The target is thymidylate kinase: MSEGLFITVEGPDGAGKSTLIQGLKERLEARTAREVILTREPGGSPLAEVIREVLLDNRYGEMDGRTEALLMAASRRQHIVDTILPALEAGKIVLSDRYVDSSLAYQGAGRELGIEAVRTINAFAIEEVVPTVTILLDVDAQTGLARIHDKQSGRAVDRLEQEDISFHNRVRSGYQTLREDEPDRFIYVDATCEPATVLEESWKLLNKYLDKLVDELYLW

The starting design is an 89-residue minibinder: GLLGLDEDEEYDDKEFVAEIEKLIDKEFREKFFAESDDDIVKELKGVVKFLKENGPKKFSFVLVDVLRAMSDEEKERFTRLVKKAKEEV

The predicted pose of the binder on its target:
């Protein structure tokens, strides 16, 4: 029985993950002849979206970092059960805006809870559901914050968006640590370029990775 | 034949995928491999010609799924007959 592919997109706020994910969907479907399910975290299913609302709500601005990490993991577990795992078992591609690496980077590194402590929480939540490959969109904290500010013109900043540059520097460093620990699972992309350039580079590298997964084509 | 891919006809990508995906199903493979080698080669010539004209790369995941669904015996025979079909196309 064929198994699905679990592709995640990670990176700091302002890196352009949502735009990239929309652009990758049709390319992946054309390349693989598989349906692509677009999803996101926190959220991605009805109960998981309720937990997302709590996580983003400014009324809870004093939320403890461990509470935040546990709520992220809870949202993630429900998302796996309702959306990710059924799609993977159906042989589909799941293309997710954030997953475990976000908790390791944001709560582990950003909130200074410790990456390994947050990994332990998430090991319980995710069991064996790990990404096939992760696209890491990298942007310096200052550029990322500037993009958030421009995007936020006229709308309220949510609870998670209210952090300063030193928090975002820790998040970026956290992602680099994760990449160093698992270099073969990550596709690194400089996301400071124009969105169209980021999409083309991301697709080129992802397509090269996909070629390696299906080396058995020699028969044909 | 059981695969609806005629060597002399043109097909779009969706039609090709729909036909080749039949080989993922165990009940379909049991009927397919009950045919003679000559009949199977005749059916595989349509597959081979389509891939030759369109390139196998964009169908790589469905083709690998087909191979991975096969038993070792099915895969050995299938591989041998694909090679024979390629020589004839």
């Amino acid at each position: 029985m064929s198994e699905g592919l679990f592709i995640t997109v990670e990176g700091p706020d302002g890196a352009g993950k949502s735009t990239l994910i929309q652009g990758l969907k049709e390319r992946l479907e054309a390349r693989t002849a598989r349906e692509v399910i677009l999803t996101r975290e926190p959220g991605g299913s009805p109960l998981a979206e309720v937990i997302r609302e709590v996580l983003l709500d400014n009324r809870y601005g004093e939320m403890d970092g461990r509470t935040e990490a546990l709520l992220m993991a809870a949202s993630r577990r429900q998302h796996i059960v309702d959306t990710i795992l059924p799609a993977l078992e159906a042989g589909k591609i799941v293309l997710s805006d954030r997953y475990v690496d976000s908790s390791l980077a944001y709560q582990g590194a950003g909130r200074e809870l410790g990456i390994e402590a947050v990994r332990t929480i998430n090991a319980f939540a995710i069991e064996e559901v790990v990404p096939t490959v992760t696209i890491l969109l990298d942007v310096d904290a200052q550029t990322g914050l500037a993009r958030i500010h421009d995007k936020q013109s006229g709308r309220a900043v949510d609870r998670l968006e209210q952090e300063d540059i030193s928090f975002h520097n820790r998040v970026r460093s956290g992602y680099q640590t994760l990449r160093e620990d698992e270099p073969d699972r990550f596709i690194y992309v400089d996301a400071t370029c124009e969105p169209a350039t980021v999409l083309e580079e991301s697709w080129k590298l992802l397509n090269k990775y996909l070629d390696k997964l299906v080396d058995e084509l020699y028969l044909w | 034949g059981l695969l609806g891919l005629d060597e002399d006809e043109e097909y779009d990508d969706k039609e090709f995928v729909a036909e080749i995906e039949k080989l993922i199903d165990k009940e379909f493979r049991e009927k397919f491999f009950a045919e003679s080698d000559d009949d199977i080669v005749k059916e595989l010539k349509g597959v081979v010609k389509f891939l030759k004209e369109n390139g196998p790369k964009k169908f790589s995941f469905v083709l690998v799924d087909v191979l991975r669904a096969m038993s070792d015996e099915e895969k050995e025979r299938f591989t041998r007959l694909v090679k024979k079909a390629k020589e004839e196309v």

The site considered here brings together the target's first few residues, the helix end and loop from A30 to R34, the region around E89, and the C-terminal helix leading to W220. The starting design has no reliably modelled position on the target. All structures and changes in binding are computed, and none has been confirmed by measurement. Mutations always refer to the binder, and each trial is built on and compared with the running best.

## Trial 1: K22A, K57N

As a result of K22A and K57N, predicted affinity is lost. The mutations remove positive charge from binder helices 1 and 4. Neither the start nor the variant docks convincingly, so contacts cannot explain the decline.

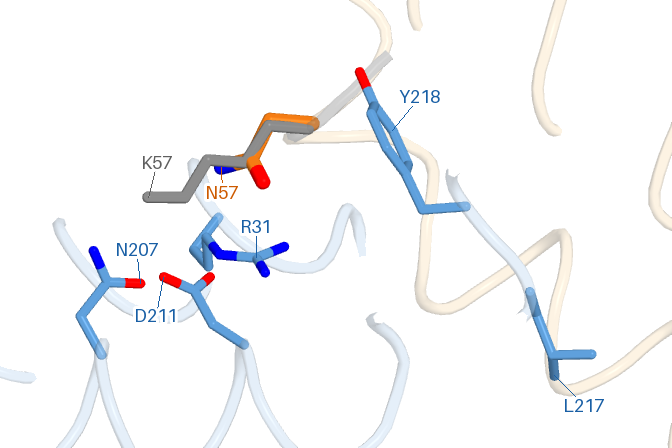
K57N with target R31, N207, D211, L217 and Y218, showing the old side chain in gray, the new one in orange and target residues in blue. Throughout, dashed lines are the polar contacts of just the one model drawn; a bond that most other predictions lack is treated as absent in the text.

## Trial 2: L51I, F61L

If L51I and F61L were made, binding would probably be compromised. Both keep hydrophobic character while changing shape, in helices 3 and 4 respectively. The binder still finds no definite placement, leaving the cause unclear.

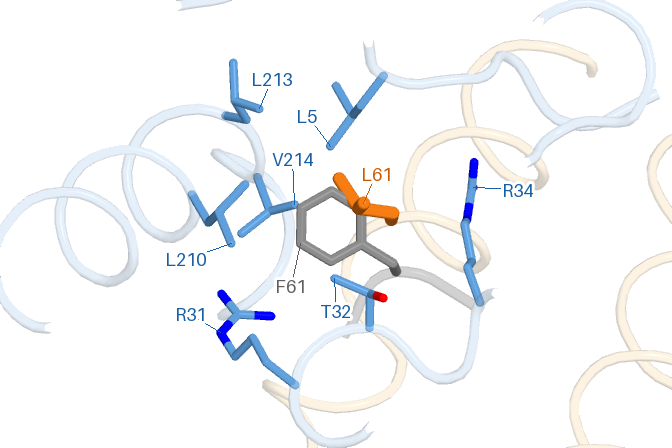
F61L with target L5, R31, T32, R34, L213 and V214.

## Trial 3: L51W, F78W

L51W and F78W make predicted binding weaker. Tryptophan adds a broad aromatic surface to helices 3 and 5, but the extra bulk yields no dependable interface to interpret.

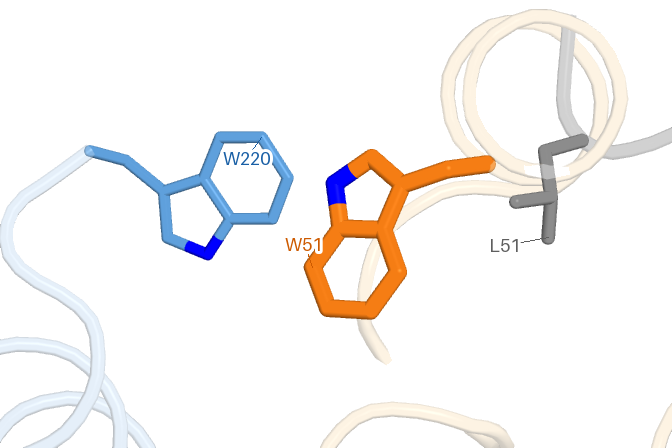
L51W with target W220.

## Trial 4: D65Q, K86W

With D65Q and K86W, modelled target engagement is reduced. Helix 4 loses a negative charge, and helix 5 trades a positive one for an aromatic ring. Docking remains uncertain and offers no explanation, so the start is still the running best.

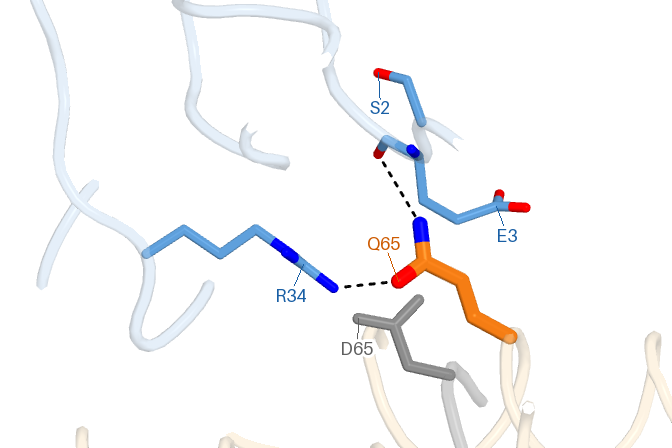
D65Q with target S2, E3 and R34.

## Trial 5: E21D, V64Y

As a result of E21D and V64Y, predicted affinity is gained. A well-defined complex appears for the first time. In helix 1, the shorter acid D21 forms a salt bridge with target R34. In helix 4, Y64 lies against target L213, V214 and L217, a hydrophobic stretch of helix that a ring can cover more fully than valine.

A charge pair and a nonpolar anchor together plausibly fix the binder's orientation, though their shares cannot be separated. Both mutations are carried forward.

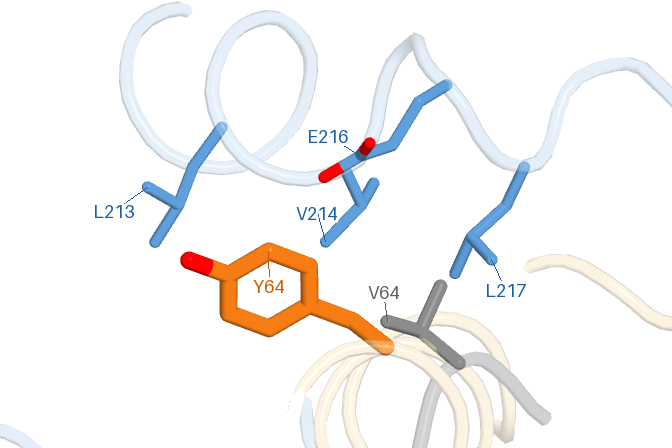
V64Y with target L213, V214, E216 and L217.

## Trial 6: Y64W, L67F, R68G

If Y64W, L67F and R68G were made, binding would probably be severely compromised. The defined complex disappears. Beforehand, binder Y64 covers the hydrophobic stretch, L67 meets target L217, and R68 forms a salt bridge with target E3. Glycine deletes that bridge and tends to destabilize helices, while the larger rings may fit differently. Any of these could contribute.

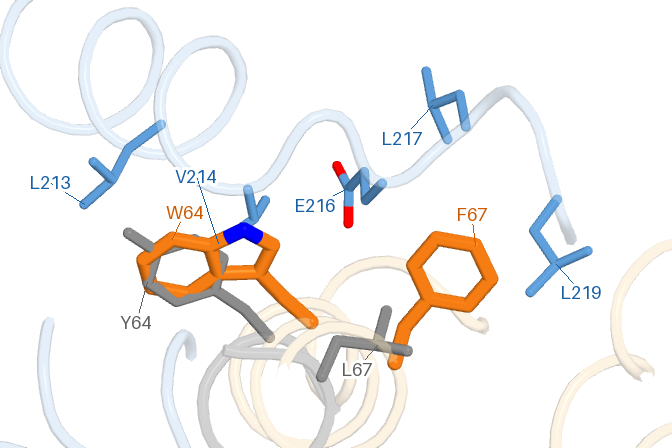
Y64W and L67F with target L213, V214, E216, L217 and L219.

## Trial 7: F59E, S60M

F59E and S60M make predicted binding much weaker. In the running best, these helix 4 residues do different jobs: F59 rests on target A33, and S60 hydrogen bonds to target R31. The variant, which no longer docks reliably, puts a charge at the nonpolar contact and removes the hydroxyl from the polar one. Both look like chemical mismatches.

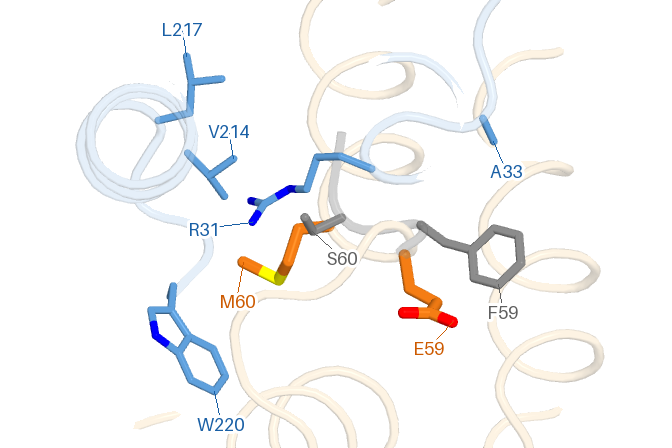
S60M and F59E with target R31, A33, V214, L217 and W220.

## Trial 8: V62G, F78M

With V62G and F78M, modelled engagement falls sharply. Binder V62 only grazes target T32, A33 and R34, and F78 only brushes target W220, yet the variant has no settled placement. Such light contacts hardly explain the loss. These side chains may also support the binder's own fold.

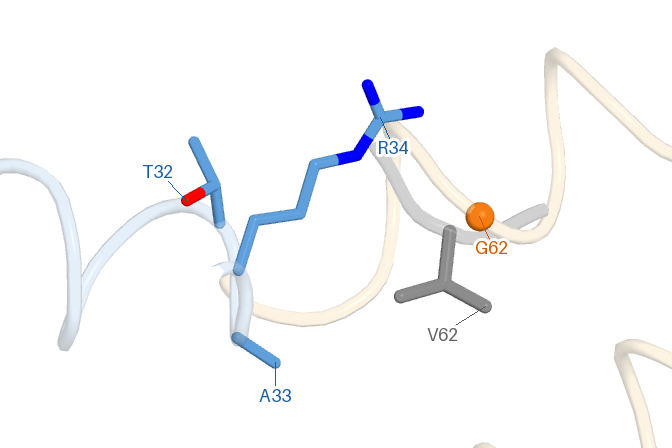
V62G with target T32, A33 and R34.

## Trial 9: L51N, K58H, F78M

As a result of L51N, K58H and F78M, much predicted affinity is lost. Binder L51 originally sits against target W220, with F78 at its edge, while K58 skims target A30 to A33. No clear interface survives. Polar asparagine may be a poor partner for the tryptophan ring, but F78M also occurs in the preceding loss, so the cause remains shared or uncertain.

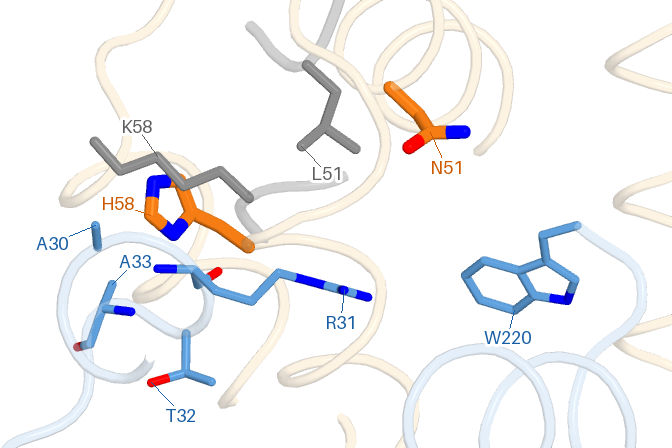
K58H and L51N with target A30, R31, T32, A33 and W220.

## Trial 10: F61M, R68S

If F61M and R68S were made, binding would probably be greatly compromised. Binder F61 nestles against target L5, T32 and R34, and flexible methionine may hold that spot less firmly. Serine lacks the reach and charge that pair binder R68 with target E3. The variant's position on the target becomes uncertain.

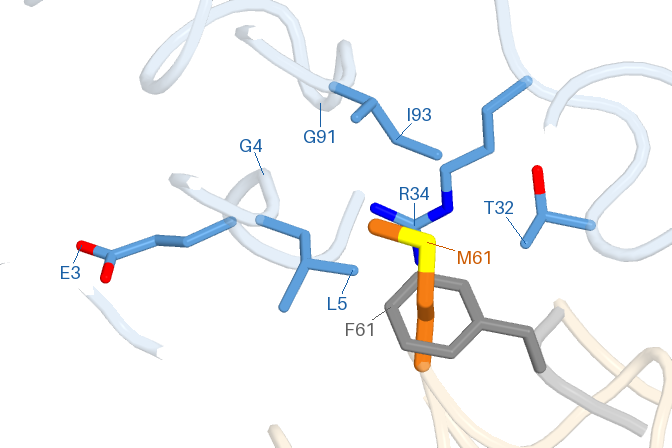
F61M with target L5, T32, R34 and neighboring residues.

## Trial 11: I24R, F61V, L67W

I24R, F61V and L67W make predicted binding stronger. In helix 1, I24 had touched target M1, whereas R24 hydrogen bonds to the backbone of target E89, despite approaching the like charge of target R34. The smaller V61 keeps contact with target L5 and T32 but gives up R34. W67 retains the contact with target L217 and extends to L219, and binder S60 now also meets target V214.

The new hydrogen bond and wider nonpolar coverage may outweigh the repulsion. All three mutations are carried forward.

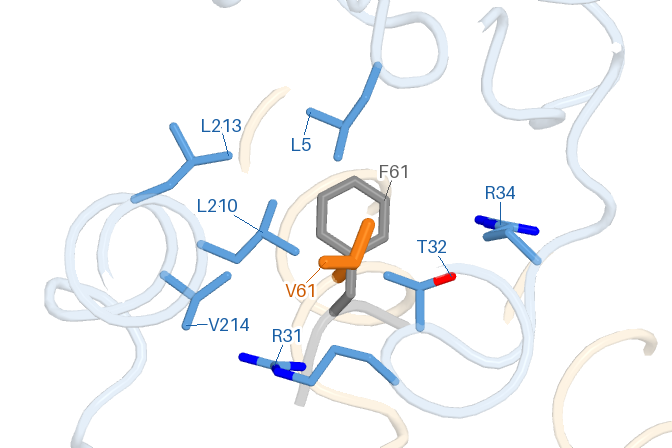
F61V with target L5, R31, T32, R34, L213 and V214.

## Trial 12: K58M, L63F, F78Y

With K58M, L63F and F78Y, modelled engagement is greatly reduced. Binder L63 and F78 both lean on target W220 in the running best, while K58 remains peripheral to target A30 to A33. The variant cannot be placed reliably. A bulkier residue at 63 and an added hydroxyl at 78 may disturb a close fit around the tryptophan.

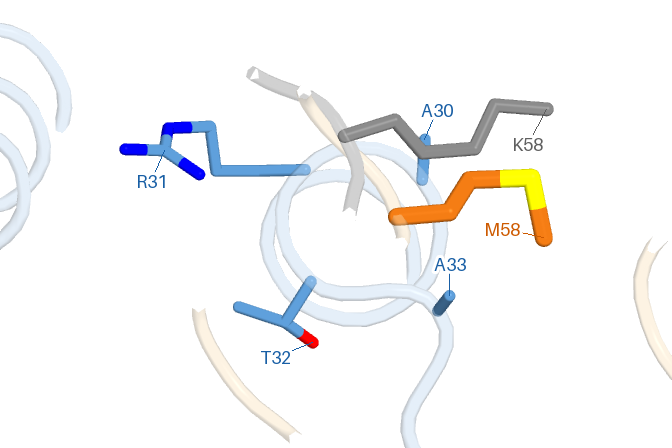
K58M, with the variant laid onto the earlier design's pose, beside target A30, R31, T32 and A33.

## Trial 13: V48I, F59V, Y64W, R68E

As a result of V48I, F59V, Y64W and R68E, predicted affinity drops steeply. The defined complex is lost after changes at several contacts: binder V48 with target W220, F59 with target A33, and Y64 with target L213, V214 and L217. Binder R68 had been donating a hydrogen bond to the backbone of target G4. Glutamate cannot do so, and it may also be repelled by target E3.

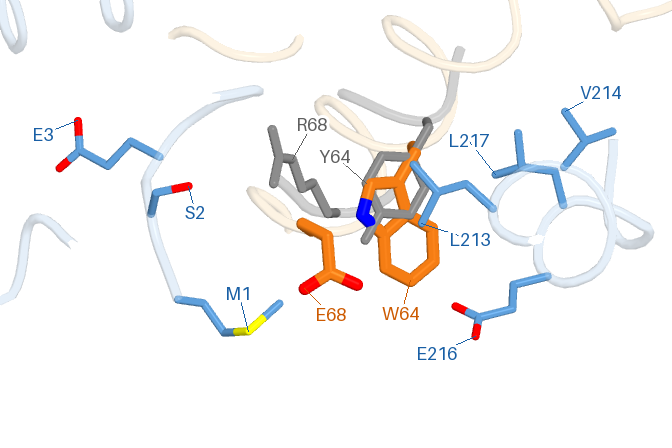
Y64W and R68E with target M1, S2, E3, L213, V214, E216 and L217.

## Trial 14: P56F, D65L

If P56F and D65L were made, binding would probably be improved. In helix 4, P56 has no lasting target contact, whereas F56 reaches target L217 and W220. D65 had formed a salt bridge with target R34, and L65 instead fits against target G4, L5 and R34. Meanwhile, binder V62 loses contact with target R34, and Y64 with target L217.

The added hydrophobic contact seems to repay these losses. Even a charged arginine offers a nonpolar stem for leucine to rest on. Both mutations are carried forward.

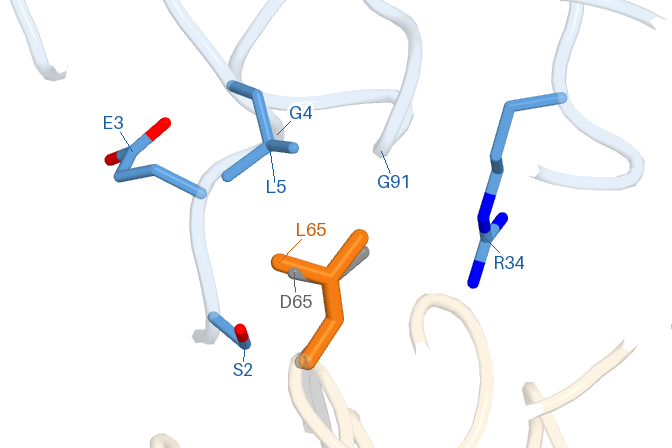
D65L with target S2, E3, G4, L5, R34 and G91.

## Trial 15: V17H, L65A

V17H and L65A make predicted binding far weaker, and stable docking is lost. In helix 1, V17 has only a faint contact with target A33. Alanine at 65 is probably too short to span target G4, L5 and R34 as leucine does, although a polar histidine at 17 could also be disruptive.

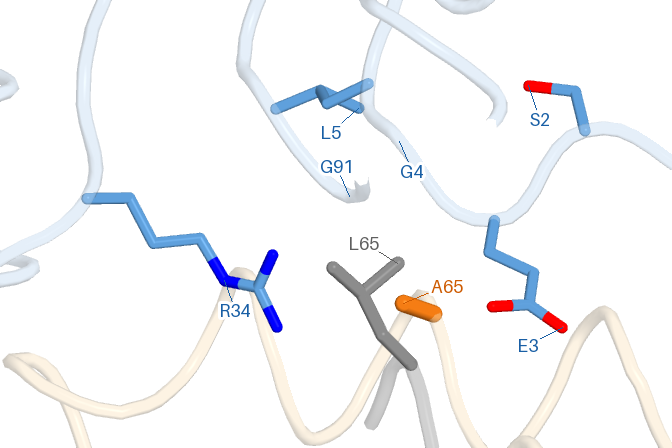
L65A with target S2, E3, G4, L5, R34 and G91.

## Trial 16: I20L, K26P, E35L, V82A

With I20L, K26P, E35L and V82A, modelled engagement improves. In helix 2, K26 has no persistent contact, but P26 meets target M1, as does the neighboring binder D25. Proline's rigidity may help position this turn. In helix 5, A82 preserves valine's contact with target W220. Binder positions 20 and 35 have no steady target contact before or after, so any effect there is presumably indirect. All four mutations are carried forward.

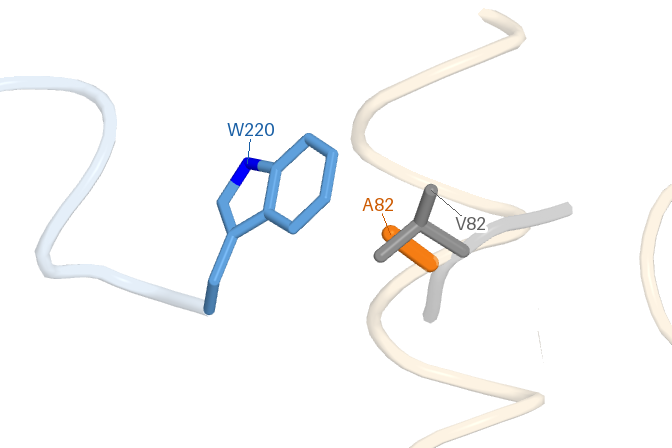
V82A with target W220.

## Trial 17: F56I, V62A, L63M, Y64K

As a result of F56I, V62A, L63M and Y64K, predicted affinity falls heavily. The binder still docks, but its contacts shift. F56 had covered target L217, Y218 and W220, while I56 reaches only V214. M63 moves from target W220 to L217, and A62 keeps just a light touch on target R34. K64 retains target L213 and forms a salt bridge with E216, but loses V214.

Binder K57 gains contact with target D211, and S60 a hydrogen bond to the backbone of target L210. However, binder R24 releases target M1 and S2, and D25 releases M1. The new polar links apparently cannot replace the lost aromatic coverage and hold on the target's N-terminus.

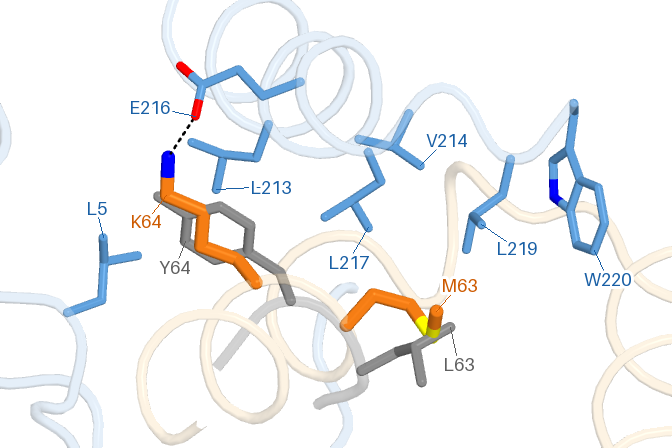
Y64K and L63M with target L213, V214, E216, L217, L219 and W220.

## Trial 18: D21L, V61T, R68Y

If D21L, V61T and R68Y were made, binding would probably be badly compromised. Leucine removes the salt bridge between binder D21 and target R34. Threonine adds a hydroxyl where V61 touches target T32, and tyrosine replaces the arginine that hydrogen bonds to the backbone of target E3. No reliable placement remains, and the three effects cannot be separated.

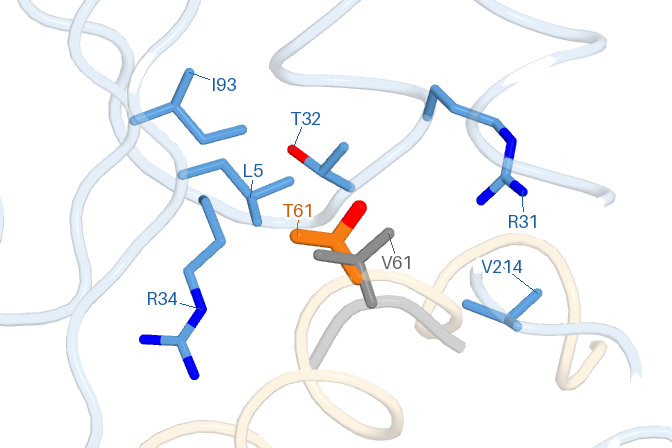
V61T, with the variant laid onto the earlier design's pose, beside target L5, R31, T32, R34, I93 and V214.

## What the target favors

The overall best design comes from trial 16 and combines the mutations of trials 5, 11, 14 and 16. It has a well-defined modelled interface and is predicted to bind far better than the start.

Its sequence is: GLLGLDEDEEYDDKEFVAELDKLRDPEFREKFFALSDDDIVKELKGVVKFLKENGFKKFSVVLYLVWRAMSDEEKERFTRLAKKAKEEV

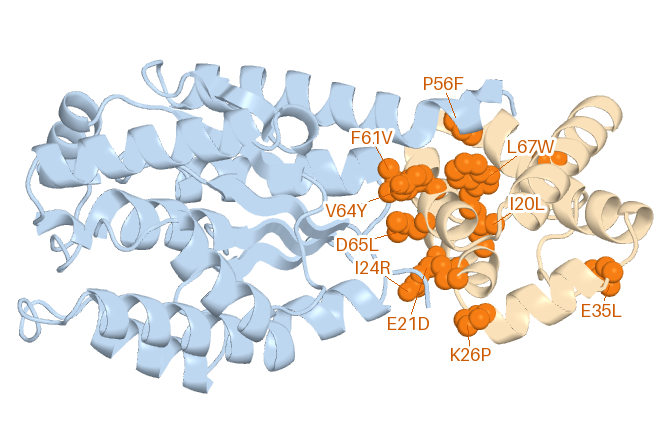
The whole final complex, with the target in pale blue, the binder in pale orange and side chains that differ from the start as orange spheres.

The predictions favor an interface carried by binder helix 4, with aromatic side chains facing the target's C-terminal helix. F56 covers target L217, Y218 and W220, Y64 covers target L213 and V214, and W67 meets target E216 and L217. Binder L63, F78, A82 and K86 gather around target W220. Nonpolar side chains also suit the other side of the site: F59 against target A33, compact V61 against target T32, and the longer L65 against target G4, L5 and R34.

Polar groups complete the modelled interface. Binder D21 pairs with target R34, K57 pairs with target D211, and the small hydroxyl of S60 bonds to target R31. Long hydrogen-bond donors reach the target's backbone, R24 at S2 and E89 and R68 at E3, while binder D25 and P26 hold target M1.

The predictions discourage replacing R68, Y64, F59 or F78, shortening L65, removing the acid at 21, or making nonpolar contacts polar. Because every trial changes several residues, these preferences are inferred from combinations. Overall, they favor closely fitted hydrophobic coverage, held in place by well-positioned salt bridges and hydrogen bonds.